The target is a matrin-type domain-containing protein from Aegilops tauschii subsp. strangulata, possibly a single domain of it.

Target sequence: SCQEFKCEICGNHSYWGRRAYERHFKEWRHQHGMRCLGIPNTKNFNEITSIKEATALWERIQAKQGQNKWRPDLEEEYEDKDGNIYNKKTYTDLQRQGLI

Starting antibody Fv, numbered sequentially along each chain: VH: DVQLQESGPSLVKPSQTLSLTCSVTGDSITSDVWSWIRKFPGNRLEYMGYVESPDSTYYNPSLKSRISITRDTSKNQYYLDLNSVTTEDTATYYCANFGLDYWGQGTLVTVSA VL: DIVLTQSPATLSVTPGNSVSLSCRASQSIGLAVHWYQQKSHESPRLLIKYATESVSGIPSRFRGRGRGTRFRLSINSVETEDFGMYFCQQMLQLPYTFGGGTKLEIK

All structures and binding effects described here are predictions, not measurements.

VH Glu52 hydrogen-bonds to target Trp28 and forms a salt bridge with Arg29. VL Leu31 touches target Leu74 and pairs backbones with Cys36. Could VH Glu52Asp with VL Leu31Ser give a tighter hold?

No, the predicted hold is far looser, with no reliable pose. The shorter side chains may fall short of their partners.

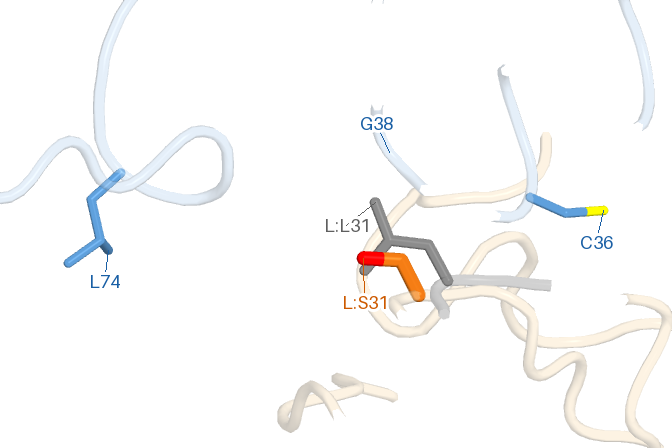
VL Leu31Ser, with the old side chain gray, the new one orange, and target Cys36, Gly38 and Leu74 blue. In every panel, a dashed line is a polar contact in that particular model; the text goes by what most predictions agree on, which may be fewer bonds.

VH Asp32 in CDR-H1 and Asp55 in CDR-H2 make no steady target contact. May I ask whether VH Asp32Asn with Asp55Gly is bad news for binding?

No, it is predicted to be good news, and this becomes the working design. Neither new residue engages the target, and VH Ser56 loses its hydrogen bond to target Arg29, so contacts do not explain the gain.

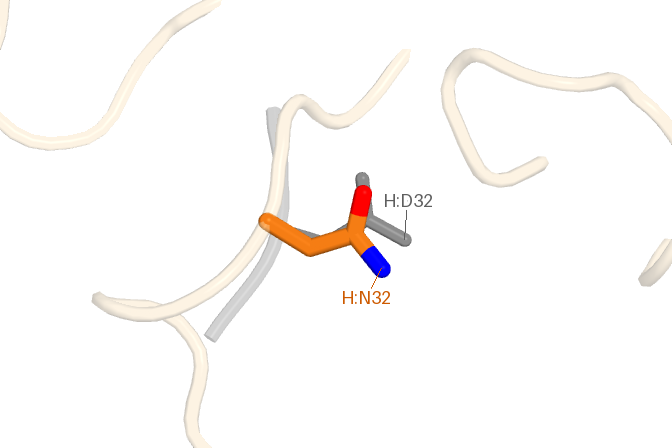
VH Asp32Asn, with no target residue near enough to draw.

VL Tyr50 hydrogen-bonds to target His32 and lies against Arg35 and Cys36. VH Glu52 holds target Trp28 and Arg29, while VL Leu31 meets target Cys36 and Leu74. True or false: VH Glu52Val with VL Leu31Phe and Tyr50Ser would favor binding?

False; the model strongly disfavors it and cannot place the binder confidently. Valine cannot form a salt bridge and serine lacks tyrosine's broad ring, so both may contribute.

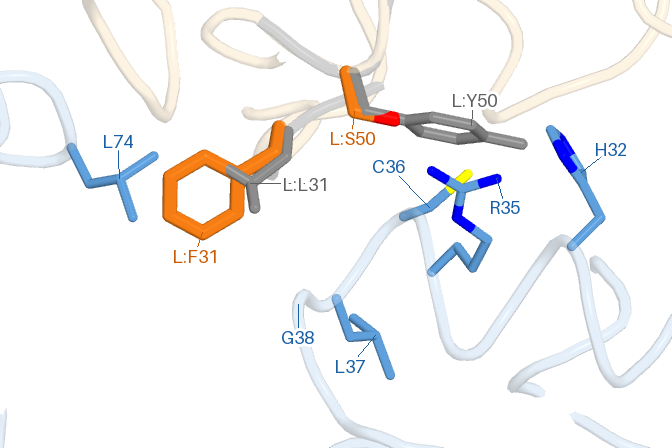
VL Leu31Phe and Tyr50Ser, overlaid on the earlier pose, near target His32, Arg35, Cys36 and Leu74.

VL Thr52 rests against target Asp73 and Leu74, and VH Glu52 pairs with target Arg29. Could VH Glu52Gln with VL Thr52Leu tighten the hold?

No, the computed hold is much looser, and no dependable pose emerges. Glutamine keeps glutamate's length without its charge, suggesting that the charge matters, though the bulkier leucine could also interfere.

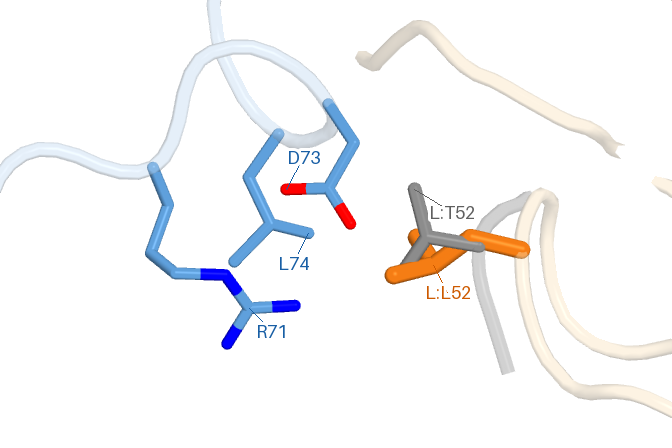
VL Thr52Leu beside target Arg71, Asp73 and Leu74.

VH Leu100 in CDR-H3 has no lasting target contact, while VL Met91 in CDR-L3 hydrogen-bonds through its backbone to target His32. Would VH Leu100Tyr with VL Met91Leu be bad news?

No, predicted binding improves, and both mutations join the working design. VL Leu91 keeps the bond and adds packing against target His32, while VH Tyr100 makes no steady contact. Branched leucine may fit the histidine ring better, but neither mutation is tested alone.

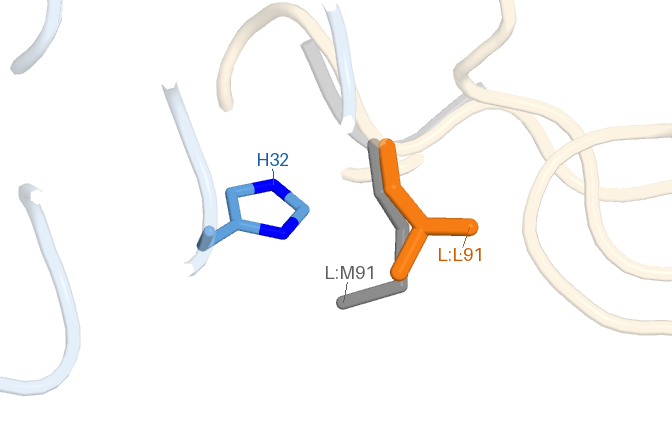
VL Met91Leu beside target His32.

VH Tyr50 touches target Trp28 and hydrogen-bonds to Arg29. VL Leu31 and Tyr50 together contact target His32, Arg35, Cys36 and Leu74. True or false: VH Tyr50Asp with VL Leu31Tyr and Tyr50Met would favor binding?

False; modelled binding is far worse, with no trustworthy pose. Removing two aromatic rings plausibly strips packing from the target's helical surface.

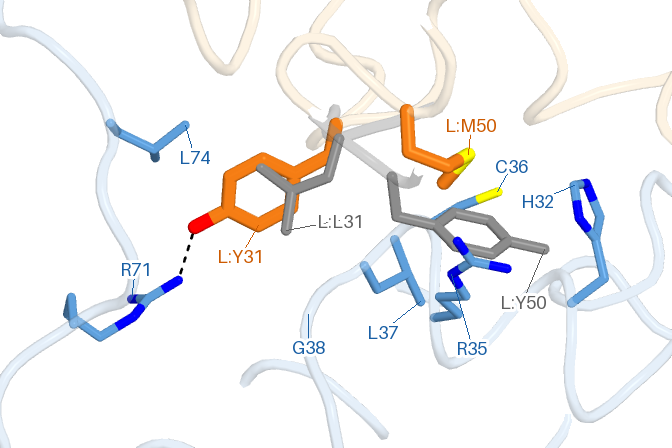
VL Leu31Tyr and Tyr50Met near target His32, Arg35, Cys36 and Leu74.

VL Gly30 and Leu92 only graze target Cys36, and VH Tyr50 contacts target Trp28 and Arg29. Could VH Tyr50Phe with VL Gly30Asn and Leu92Met give a tighter hold?

Yes, a tighter hold is predicted, and all three enter the working design. VH Phe50 still meets target Trp28 but loses the hydrogen bond to Arg29, so the hydroxyl appears dispensable. VL Met92 only brushes target Cys36, whereas VL Asn30 gains packing against target Leu37, one possible source of the improvement.

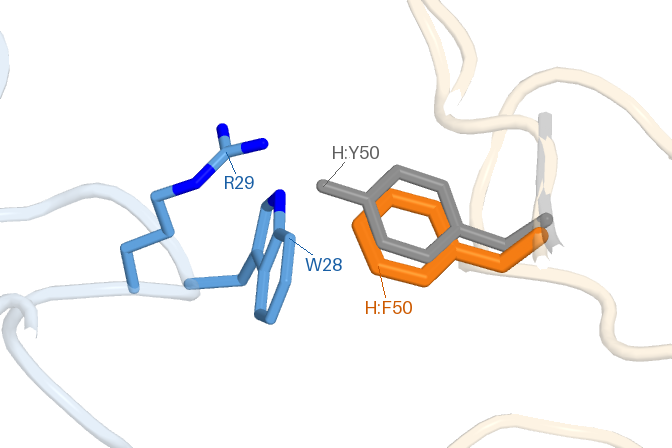
VH Tyr50Phe beside target Trp28 and Arg29.

VH Phe50 and Glu52 together hold target Trp28 and Arg29, and VL Leu91 sits against target His32. May I ask whether VH Phe50Tyr and Glu52Lys with VL Leu91Arg are bad news?

Yes, very bad news for predicted binding, and the pose is unresolved. Tyrosine was tolerated earlier, so suspicion falls on the new positive charges, which target Arg29 and Arg35 may repel.

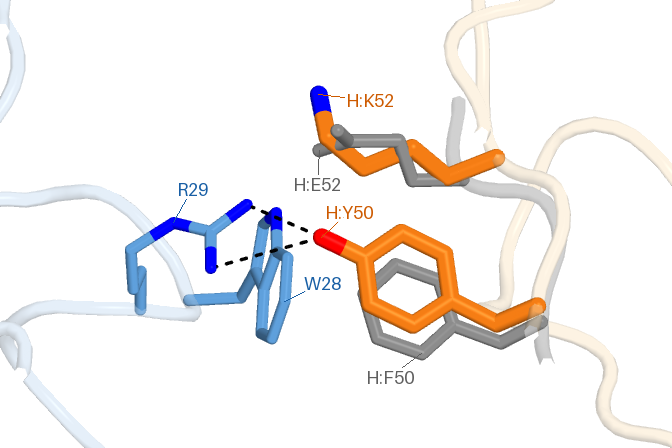
VH Glu52Lys and Phe50Tyr beside target Trp28 and Arg29.

VH Phe98 in CDR-H3 spans target Trp28 and His32. VH Glu52 bonds to target Trp28 and Arg29, and VL Leu31 meets target Cys36 and Leu74. True or false: VH Glu52Asp and Phe98Ile with VL Leu31Phe would favor binding?

False; computed binding falls sharply. VH Asp52 scarcely reaches target Arg29, and VH Ile98 keeps target Trp28 but loses His32. VL Phe31 adds contacts with target Leu37 and Gly38, apparently without making up the loss.

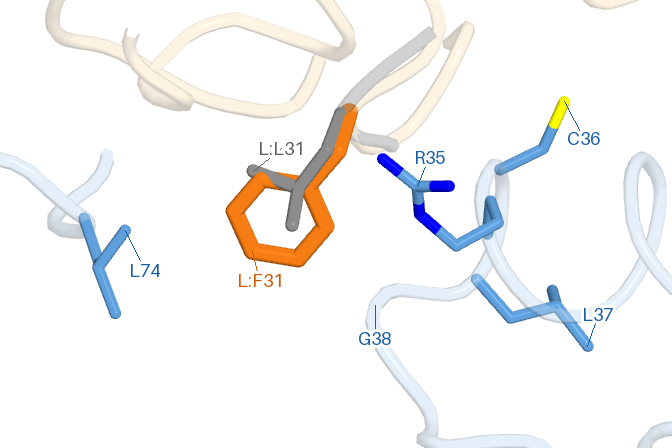
VL Leu31Phe among target Cys36, Leu37, Gly38 and Leu74.

VH Glu52 pairs with target Arg29, while VL Asn30 and Leu91 touch target Leu37 and His32, respectively. Could VH Glu52Tyr with VL Asn30Leu and Leu91Arg tighten the hold?

No, a far looser hold is expected, with no convincing pose. Losing the salt bridge while adding a positive charge near target His32 may be responsible.

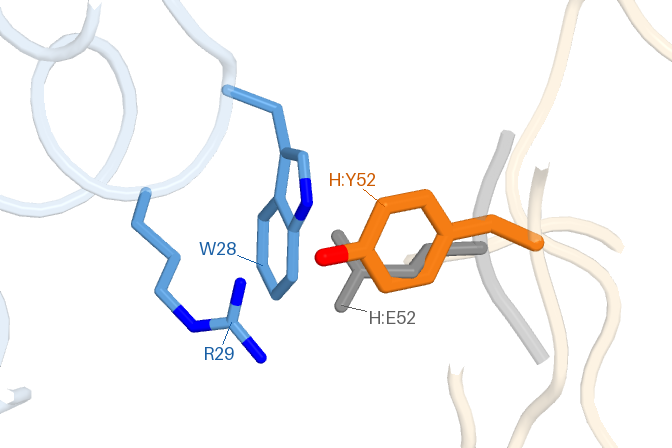
VH Glu52Tyr, overlaid on the earlier pose, beside target Trp28 and Arg29.

VH Phe98 covers target Trp28 and His32, and VL Thr52 touches target Asp73 and Leu74. Is VH Phe98Ile with VL Thr52Ile bad news?

Yes, predicted binding weakens. VL Ile52 keeps threonine's partners, but VH Ile98 misses target His32, probably for lack of the ring's reach. VL Arg67 also trades its hydrogen bond to the backbone of target Leu74 for packing.

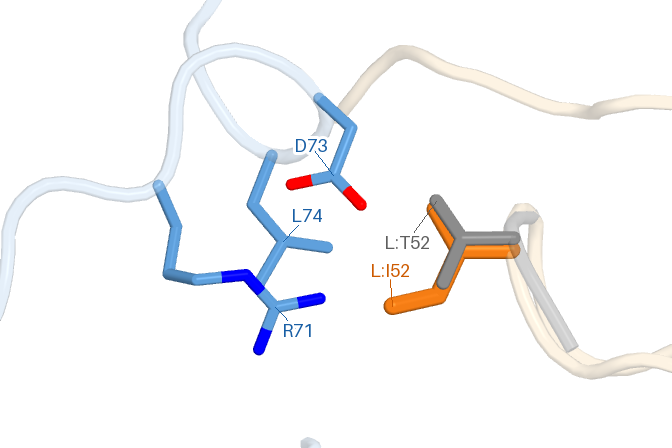
VL Thr52Ile beside target Arg71, Asp73 and Leu74.

VL Tyr96 in CDR-L3 skims target Trp28 and His32, the pair that VH Phe98 presses against. True or false: VH Phe98Ile with VL Tyr96Ile would favor binding?

False; the prediction strongly disfavors it. VH Ile98 retains only target Trp28, and VL Ile96 has no steady contact. The drop exceeds that of the previous mutant, which shares VH Phe98Ile, so VL Tyr96 may matter more than its faint contacts suggest.

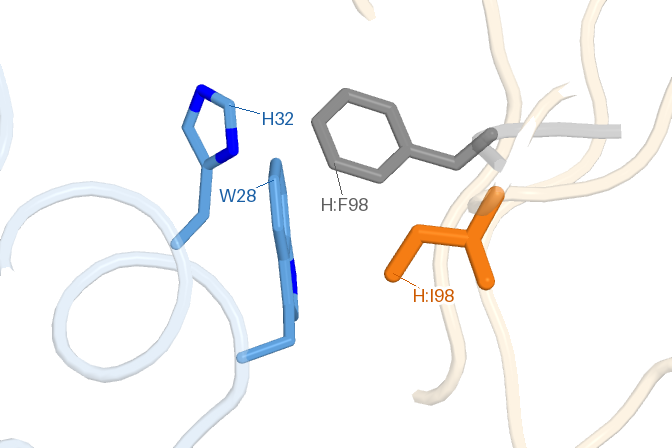
VH Phe98Ile beside target Trp28 and His32.

VH Val33 touches target Trp28, VL Glu53 forms a salt bridge with target Arg35, and VL Leu91 meets target His32. Could VH Val33Ile with VL Glu53His and Leu91Gln give a tighter hold?

No, the modelled hold is looser. VH Ile33 and VL Gln91 preserve their contacts, but VL His53 loses the salt bridge, a likely cost. VL Arg67 also loses its hydrogen bond to target Leu74.

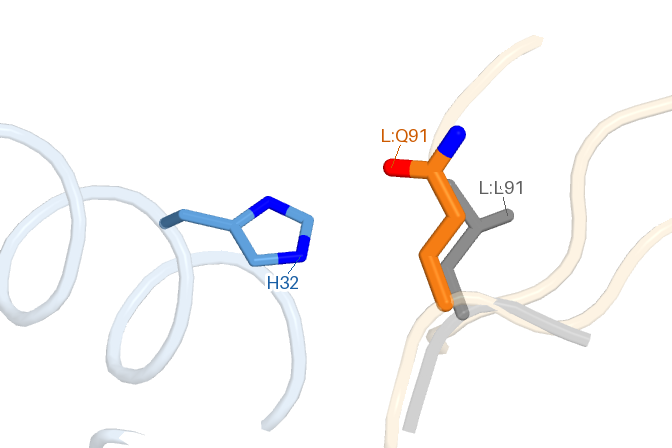
VL Leu91Gln beside target His32.

In CDR-L2, VL Tyr50 engages target His32, Arg35 and Cys36, while VL Thr52 meets target Asp73 and Leu74. May I ask whether VL Tyr50Ile with Thr52Asn is bad news?

Yes, binding is predicted to suffer. VL Asn52 adds a hydrogen bond to target Asp73, but VL Ile50 touches only target Arg35. Losing tyrosine's ring and its bond to target His32 probably outweighs the addition.

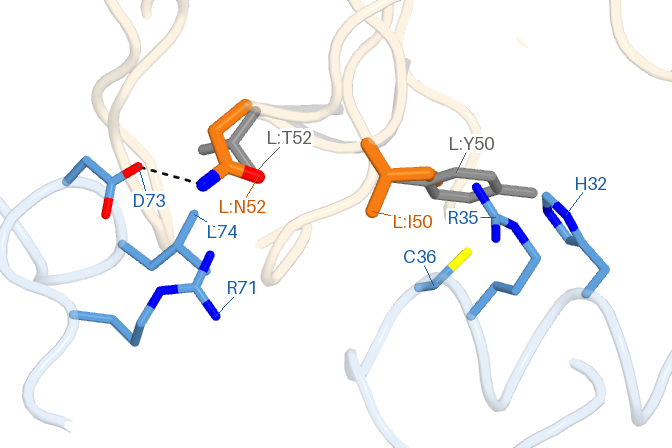
VL Tyr50Ile and Thr52Asn near target His32, Arg35, Cys36, Asp73 and Leu74.

VL Tyr50 and Leu91 both contact target His32 through packing and hydrogen bonds. True or false: VL Tyr50Gln with Leu91Asp would favor binding?

False; computed binding is far weaker, and the pose shifts. VL Asp91 forms a salt bridge with target Arg35, which VL Gln50 hardly reaches, and both leave target His32. VH Glu52 loses its bridge to target Arg29 and approaches the like-charged target Glu27. The new charge pair may pull the binder out of register.

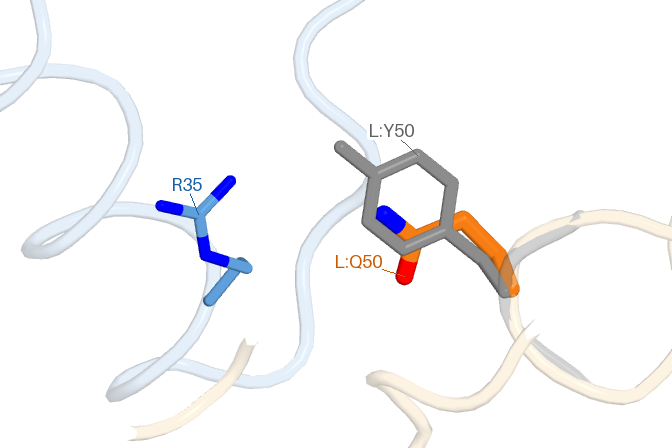
VL Tyr50Gln beside target Arg35, with the earlier binder overlaid on the mutant's pose.

Which design comes out best?

It carries VH Asp32Asn, Tyr50Phe, Asp55Gly and Leu100Tyr with VL Gly30Asn, Met91Leu and Leu92Met. Its predicted binding is far better than the starting design's, with moderate confidence in the interface.

Final sequence: VH: DVQLQESGPSLVKPSQTLSLTCSVTGDSITSNVWSWIRKFPGNRLEYMGFVESPGSTYYNPSLKSRISITRDTSKNQYYLDLNSVTTEDTATYYCANFGYDYWGQGTLVTVSA VL: DIVLTQSPATLSVTPGNSVSLSCRASQSINLAVHWYQQKSHESPRLLIKYATESVSGIPSRFRGRGRGTRFRLSINSVETEDFGMYFCQQLMQLPYTFGGGTKLEIK

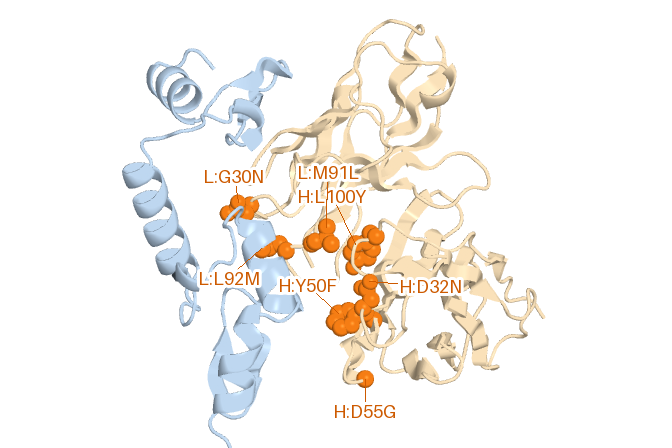
The whole final complex, with the target pale blue, the binder pale orange and the mutated side chains as orange spheres.

What does this target want from a binder?

Since the mutations come in groups, individual preferences are inferences. Around target Trp28, Arg29 and His32, the predictions favor the length and charge of VH Glu52, the aromatic rings of VH Phe50, VH Phe98 and VL Tyr96, and the nonpolar VL Leu91. Along target His32 to Leu37, they favor VL Tyr50 for its ring and hydroxyl, VL Glu53 for its charge, VL Asn30 for packing and VL Leu31 for its backbone bond. VL framework residues Arg65, Gly66, Arg67, Arg70 and Arg72 engage the target's acidic stretch from Pro72 to Glu77, though no mutant tests them.

The predictions disfavor replacing VH Glu52, putting a charge at VL 91, or removing the aromatic rings around target Trp28 and His32, even when new contacts appear elsewhere.